# A nanobody against a YgiT-type zinc finger protein

The target is a bacterial YgiT-type zinc finger domain-containing protein, or possibly one domain of it. Its site spans strands, loops and a helical surface, mixing hydrophobic and charged side chains. The binder is a 125-residue nanobody.

Target sequence: MKCLYCDGQMERKLSTYTINRKGFHLYLEEIPAYVCTRCGEKAYDEDEVESIQNMIKKLEEDISKVRATI

Starting nanobody: QVQLVESGGGSVQAGGSLRLSCAASGNISDNTIFGWFRQGPGKEREGVASISSRSGRAYYTDSVKGRFTISQDNAKNTIYLQMNSLKPEDTAMYFCAGSELLLVAFKFRPPYGYWGRGTQVTVSS

Here is the predicted structure of the unmutated complex.
Amino acid sequence: MKCLYCDGQMERKLSTYTINRKGFHLYLEEIPAYVCTRCGEKAYDEDEVESIQNMIKKLEEDISKVRATI
Amino acid sequence: QVQLVESGGGSVQAGGSLRLSCAASGNISDNTIFGWFRQGPGKEREGVASISSRSGRAYYTDSVKGRFTISQDNAKNTIYLQMNSLKPEDTAMYFCAGSELLLVAFKFRPPYGYWGRGTQVTVSS
């Protein structure tokens, strides 16, 4: 499998997913990913993208609700 | 909430050029992947180009390689699509989208988490 951006070989392994934005920082350890051996870019399959993005959306919704009750 | 607003669409003759803009606002993450998608009349939505905010690297579908260029201006949180040598087949509603994760394959309707409302591009012969 080749990297979409640099054409390097992709390696399937566990890695840490991180996201930083105003209001929260998320670190998910041991998440399966495809990691480029040349440029280090991380990519995910469709199920992984859907699952993690849905979790982030729910977090943003819940944070908004907590802030609005005050 | 992240909001994406496209602009720069319009009508142009074949062989012409247009530059689309996507202004991103709200709580944008530091590793967002931005993409341009399009949907022609009676067709399914298809991917056009993507760019990683973190690396600045870009990917293009075969039908637009060499003609379209995706770029970003981090200072303005704006993503551009420069479209040159336009063909009638490029006529479509063009959408800007964002994802928190890079999909291992550029797919025709990936689960991008944020979408704009679209801007129309019409190329006449």
């Amino acid at each position: 499998m080749k990297c979409l951006y640099c054409d390097g070989q992709m390696e399937r392994k566990l890695s840490t997913y991180t996201i930083n934005r105003k209001g929260f920082h998320l670190y998910l350890e041991e998440i399966p990913a495809y990691v480029c051996t040349r440029c280090g870019e991380k990519a995910y399959d469709e199920d992984e993208v859907e699952s993690i993005q849905n979790m982030i959306k729910k977090l943003e919704e819940d944070i908004s609700k907590v802030r609005a009750t005050i | 909430q992240v909001q994406l607003v496209e602009s720069g669409g319009g009508s142009v003759q074949a062989g012409g050029s247009l530059r689309l803009s996507c202004a991103a606002s709200g709580n944008i993450s530091d590793n967002t992947i931005f993409g341009w998608f399009r949907q022609g009349p009676g067709k399914e939505r298809e991917g056009v180009a993507s760019i990683s905010s973190r690396s600045g690297r870009a990917y293009y579908t075969d039908s637009v390689k060499g003609r379209f260029t995706i770029s970003q201006d981090n200072a303005k949180n704006t993503i551009y699509l420069q479209m040159n040598s336009l063909k009638p087949e490029d006529t479509a509603m063009y959408f800007c989208a964002g994802s928190e994760l890079l999909l291992v394959a550029f797919k025709f309707r990936p689960p991008y988490g944020y979408w704009g409302r679209g801007t129309q591009v019409t190329v006449s012969s």

All structures and outcomes here come from computation rather than measurement. Numbering runs sequentially along each chain, without an antibody numbering scheme.

Initially, the binder's CDR3 lies against target Y17, Y44 and the helix bearing V49 and Q53. CDR1 meets the strand around target N20, and CDR2 covers target L4 and Y5. Every swap is in the binder, and each mutant is compared with the parent sequence, the best design so far.

## 1. E100V and P111V

Benchmarked against the parent sequence, this mutant ranks lower for predicted binding. In CDR3, E100 forms a salt bridge with target R21, while P111 rests on target V49. Valine cannot supply the salt bridge, and replacing proline may loosen the loop. The mutant has no reliable pose in which to check either idea, and is set aside.

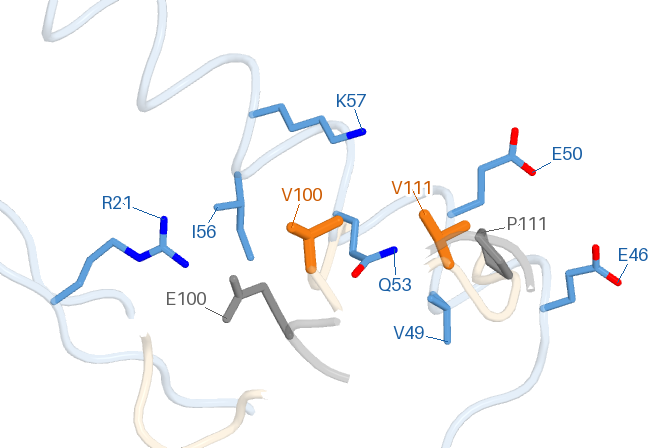
E100V and P111V overlaid on the parent pose near target R21, V49 and Q53, with old side chains gray, new ones orange and target residues blue. Only one of the repeated predictions is pictured each time, with dashes for its possible hydrogen bonds; the discussion ignores those that don't recur across predictions.

## 2. E100S and F108P

With these swaps, binding is expected to decrease. Serine gives up the charge that E100 offers target R21 and has little surface to lay against target I19. F108, also in CDR3, has no stable contact to lose. The mutant cannot be placed with confidence, and the parent sequence stays.

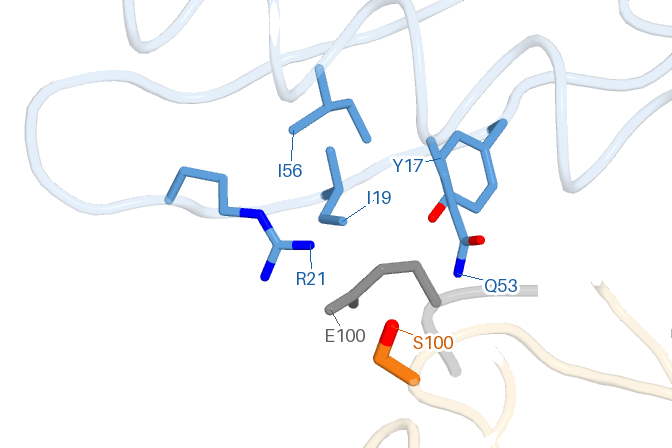
E100S beside target Y17, I19 and R21.

## 3. E100S and L103P

The predicted outcome is a loss, again without a dependable pose. In CDR3, L103 lies against target D45, E46 and V49, a reach that proline would shorten. E100S is common to this mutant and the previous one, making it a suspect, although it is never tested alone. Neither swap is kept.

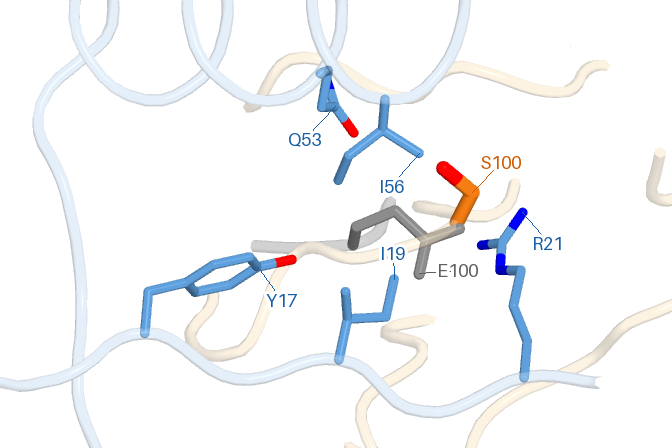
E100S overlaid on the parent pose near target I19, R21 and Q53.

## 4. T32K, L103P and P111V

Together, these swaps strengthen modelled binding, and all enter the parent sequence. In CDR1, T32 has no lasting contact, whereas K32 pairs with target E41 and hydrogen-bonds through its backbone to target Y5. P103 only grazes the target, and V111 preserves the contacts with target V49 and Q53.

Elsewhere, binder R54 engages target Y5 and E41, while binder N27 leaves target R21 and K22. Positive charge near E41 plausibly helps, but no swap is isolated. L103P and P111V each appeared in a losing mutant, so their company evidently matters.

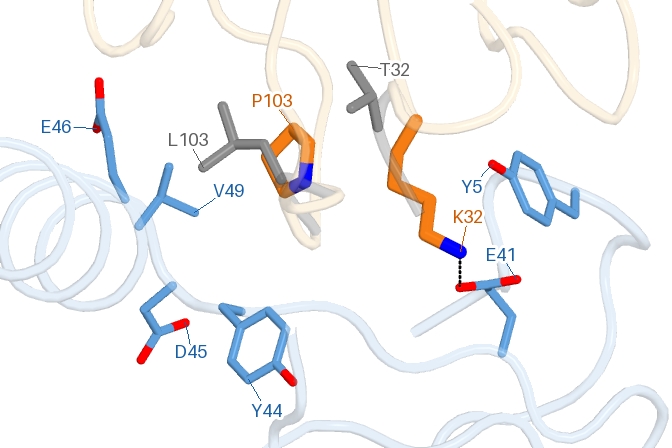
L103P and T32K with target Y5, E41, Y44 and V49.

## 5. S52V, E100V, F108P and P110R

Versus the parent sequence, this mutant is predicted to bind better, and it becomes the new parent. P110 has no steady contact, but R110 forms salt bridges with target E46, D47 and E50, an acidic patch well suited to arginine. P108 gains a contact with target E46.

V100 trades the salt bridge to target R21 for packing against target I19 and Q53, with backbone hydrogen bonds to Y17 and Q53. Glutamate is therefore dispensable here in this setting. In CDR2, V52 lacks serine's contact with target Y5 in this model, and binder K32 loses its salt bridge. R110 is an attractive explanation for the gain, but the credit belongs to the set.

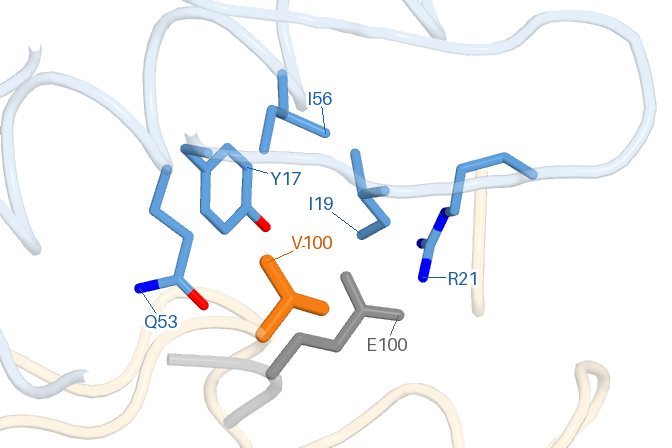
E100V among target Y17, I19, R21 and Q53.

## 6. R54Y and G98K

Relative to the parent sequence, predicted binding deteriorates sharply, and no credible pose emerges. In CDR2, R54 lies on target Y5 and pairs with target E41. Tyrosine could offer packing but no positive charge. G98, at the base of CDR3, only brushes target Q53, and lysine may be too large there. Both swaps are dropped.

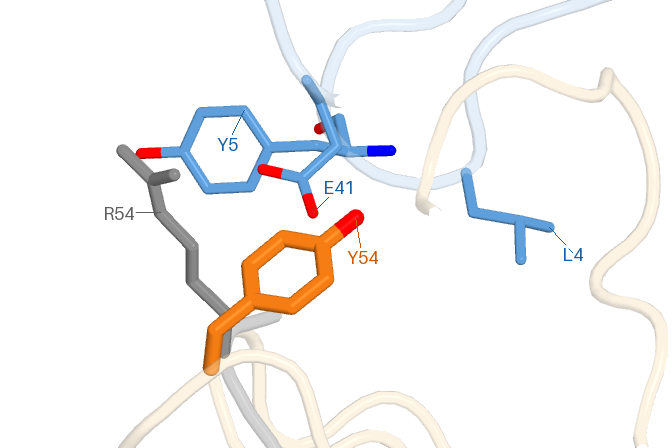
R54Y overlaid on the parent pose beside target L4, Y5 and E41.

## 7. F34M and R57V

This mutant ranks higher for predicted binding and becomes the parent sequence. Neither residue at CDR1 position 34 touches the target consistently. In CDR2, valine gives up the salt bridge from R57 to target D7 and its hydrogen bond to the backbone of target L4. Binder S55 gains packing on target Y5, but the contacts do not readily explain the improvement.

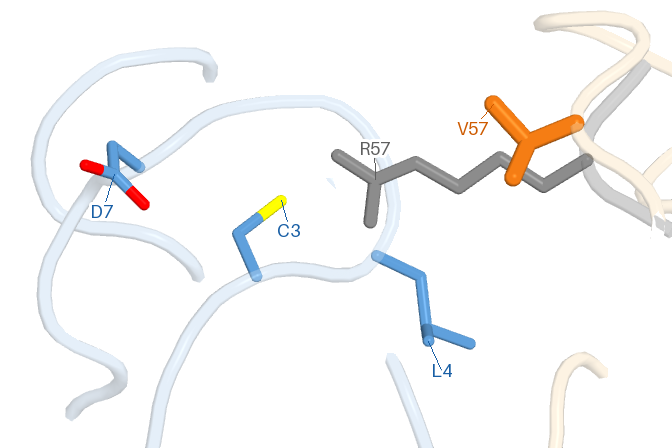
R57V near target C3, L4 and D7.

## 8. V57R and A58T

Binding is expected to stay about level, so the parent sequence is retained. Restored R57 again engages target L4 and D7, while CDR2 position 58 stays out of contact as either residue. An exposed salt bridge may barely repay the cost of shedding water. The result hints that F34M drove the previous gain, though A58T clouds the comparison.

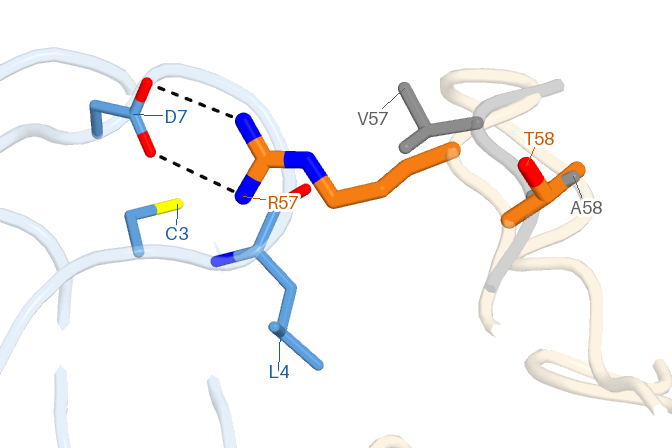
V57R and A58T with target C3, L4 and D7.

## 9. R54Y, L102I, R110V and G113R

The computed outcome is a large loss, with no trustworthy pose, and the mutant is discarded. It removes the charges facing target E41 and the E46, D47 and E50 patch. It also disturbs L102, which covers target L4, Y5 and A43 and pairs its backbone with Y44, and G113, whose backbone bonds to target Q53 and K57. Any of these changes could be costly.

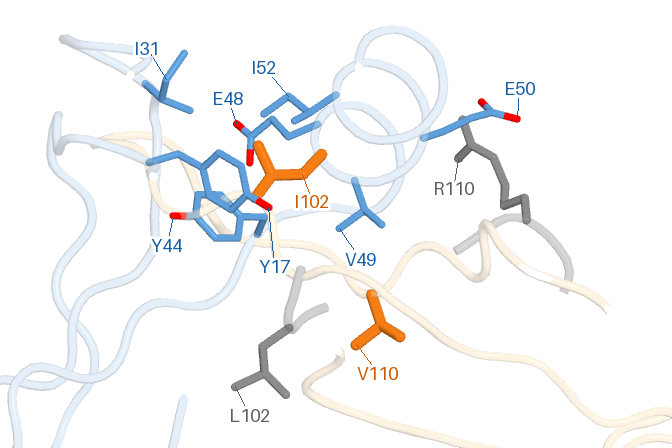
L102I and R110V overlaid on the parent pose near target Y44, V49 and E50.

## 10. V57R, A58T and K107L

These swaps leave modelled binding essentially as it is, and the parent sequence stands. R57 recovers its bonds to target L4 and D7, while positions 58 and 107 make no steady contact before or after. Only K107L distinguishes this mutant from mutant 8, so that CDR3 lysine appears dispensable here, despite pairing with target E46 in the starting design.

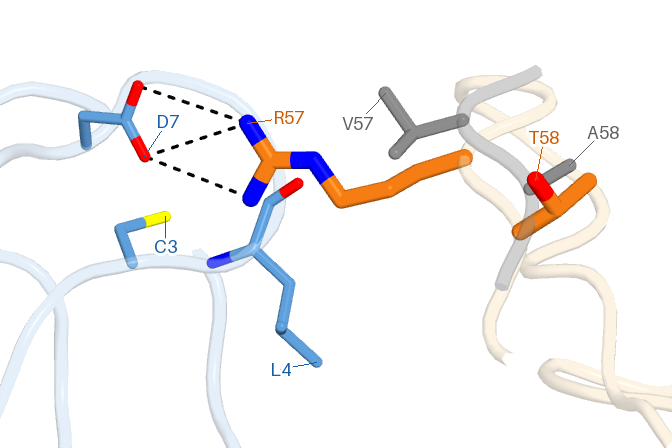
V57R and A58T beside target C3, L4 and D7.

## 11. R54K, L101I, V104M and V111M

Versus the parent sequence, this mutant is predicted to bind far worse and is rejected. Yet each new residue keeps its predecessor's partners. K54 still pairs with target E41, I101 sits among target Y17, Y44, V49, I52 and Q53, and M111 rests on target E46 and V49. M104 even extends to target M10.

Binder V100, P108 and R110 lose some packing, against target Q53, E46 and E50 respectively. Altered side-chain shapes may unsettle CDR3, but the contacts alone do not explain so large a drop.

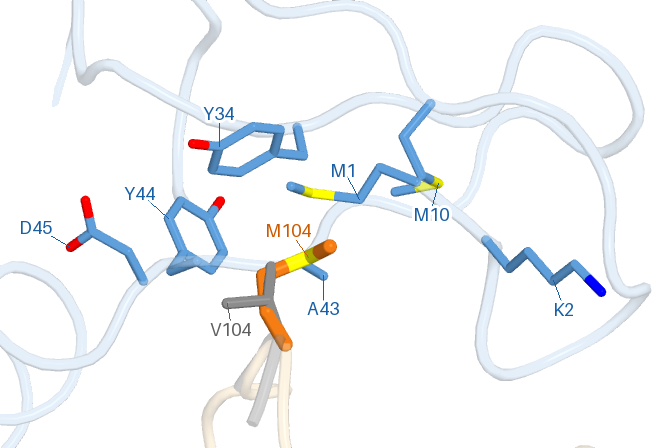
V104M among target M1, M10, Y34, A43 and Y44.

## 12. V52S, P103A, P108F and R110P

Predicted binding deteriorates greatly, leaving no convincing pose, and the parent sequence is unchanged. In the parent's model, V52 now touches target Y5, P103 skims the surface and P108 lies on target E46. Reverting R110 removes its salt bridges to the acidic patch, while moving the prolines may reshape CDR3. The two effects cannot be separated.

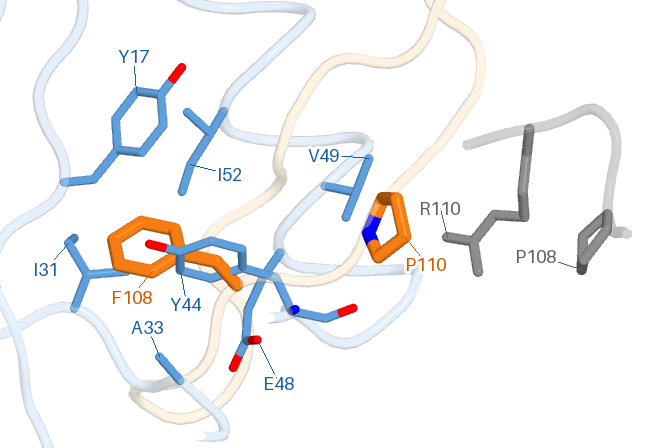
R110P and P108F overlaid on the parent pose near target Y44, E48 and V49.

## 13. N31F, V100S, V104I and A105D

This mutant ranks far lower for predicted binding, lacks a reliable pose and is not kept. N31 has no stable contact in the parent. Serine at 100 offers less to target I19, and isoleucine may crowd V104's place among target M1, Y34, A43 and Y44. A105 just reaches target E46, which could repel aspartate. Every mutant with serine at 100 has lost, always alongside other swaps.

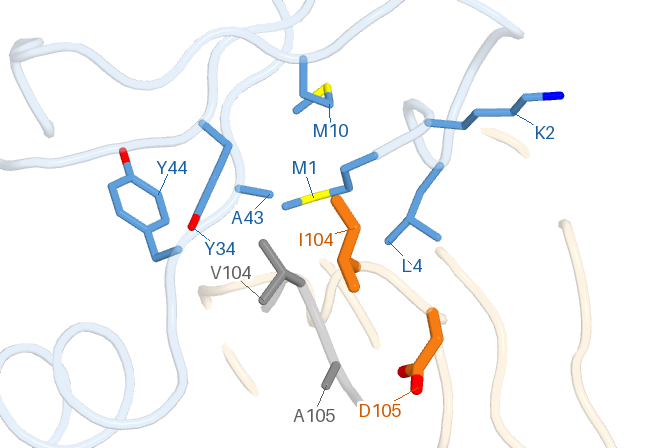
V104I and A105D overlaid on the parent pose near target M1, Y34 and Y44.

## 14. G98P and L101I

Binding is expected to fall steeply, with no secure pose, so the parent sequence remains. Proline restricts the backbone where G98 allows freedom. Isoleucine branches closer to the backbone than L101 and may fit less well among target Y17, Y44, V49 and I52. Its presence in mutant 11 supports that suspicion without proving it.

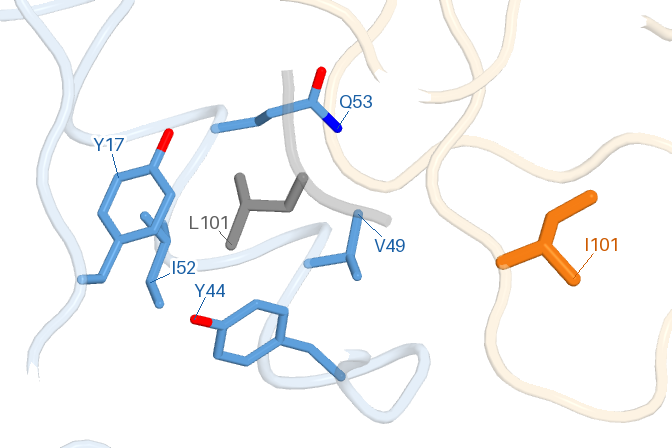
L101I overlaid on the parent pose among target Y17, Y44, V49 and I52.

## 15. L101T, Y112N and Y114D

The predicted outcome is a heavy loss, without a dependable pose, and the swaps are abandoned. Threonine brings a smaller, polar side chain to L101's hydrophobic pocket. Y112 scarcely meets target Q53, but Y114 hydrogen-bonds to target R21 and E60 and lies along K57. Aspartate lacks that reach and might be repelled by E60.

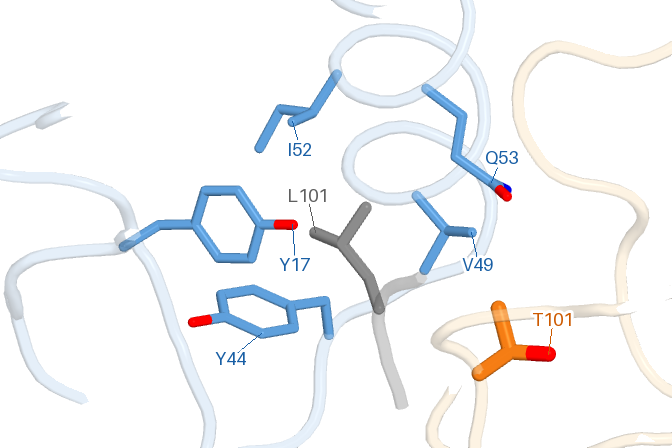
L101T overlaid on the parent pose among target Y17, Y44, V49 and I52.

## 16. D30N, P103T, R110S and Y112H

These swaps greatly weaken modelled binding, give no confident placement and are not adopted. D30N neutralizes CDR1's partner for target R21, and R110S removes the charge facing the acidic patch. P103 and Y112 touch the target only lightly, so their replacement may act through loop shape. Lost charge pairing is a plausible cause, though not an isolated one.

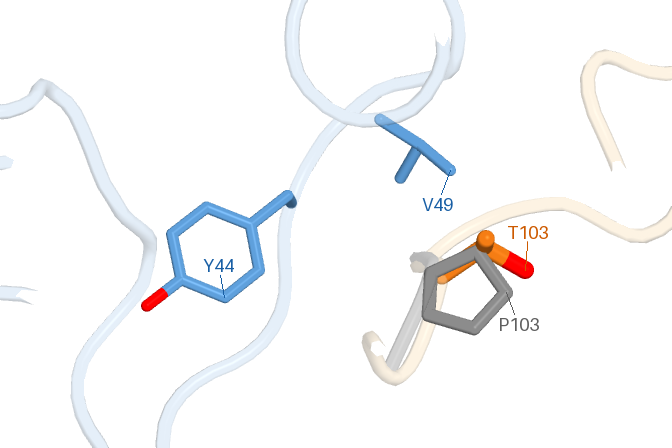
P103T beside target Y44 and V49.

## What this target asks of a binder

The best design is mutant 7, carrying T32K, F34M, S52V, R57V, E100V, L103P, F108P, P110R and P111V. Its predicted binding is far better than the starting nanobody's, with moderate confidence in the modelled interface.

Final nanobody: QVQLVESGGGSVQAGGSLRLSCAASGNISDNKIMGWFRQGPGKEREGVASIVSRSGVAYYTDSVKGRFTISQDNAKNTIYLQMNSLKPEDTAMYFCAGSVLLPVAFKPRRVYGYWGRGTQVTVSS

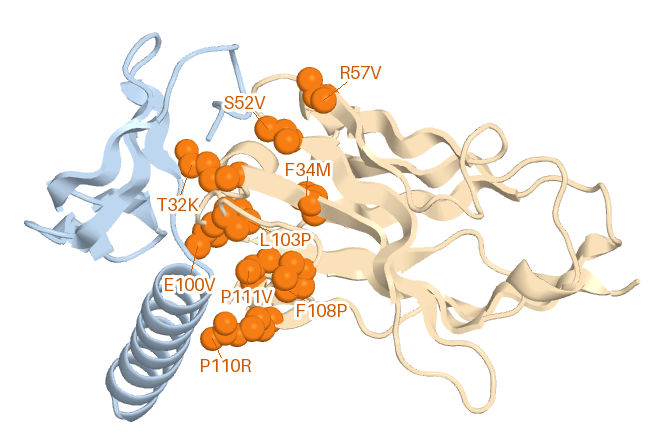
The final complex, with the target pale blue, the binder pale orange and side chains that differ from the start as orange spheres.

The predictions favor a hydrophobic CDR3 core with closely fitted shapes. Binder V100 covers target I19, L101 sits among target Y17, Y44, V49 and I52, and V111 rests on V49. Binder L102 and V104 pack on target A43 and pair their backbones with Y44.

Around this core, they favor complementary polar residues: binder R110 at target E46, D47 and E50, R54 at E41 and Y5, D30 at R21, and Y114 between R21 and E60. Positions 57, 58 and 107 appear tolerant.

The predictions discourage small polar residues at binder 100 or 101, replacing G98, losing arginine at 54 or 110, and even conservative swaps at 101, 102 and 104. Because swaps were always tested in groups, these preferences are inferred from combinations.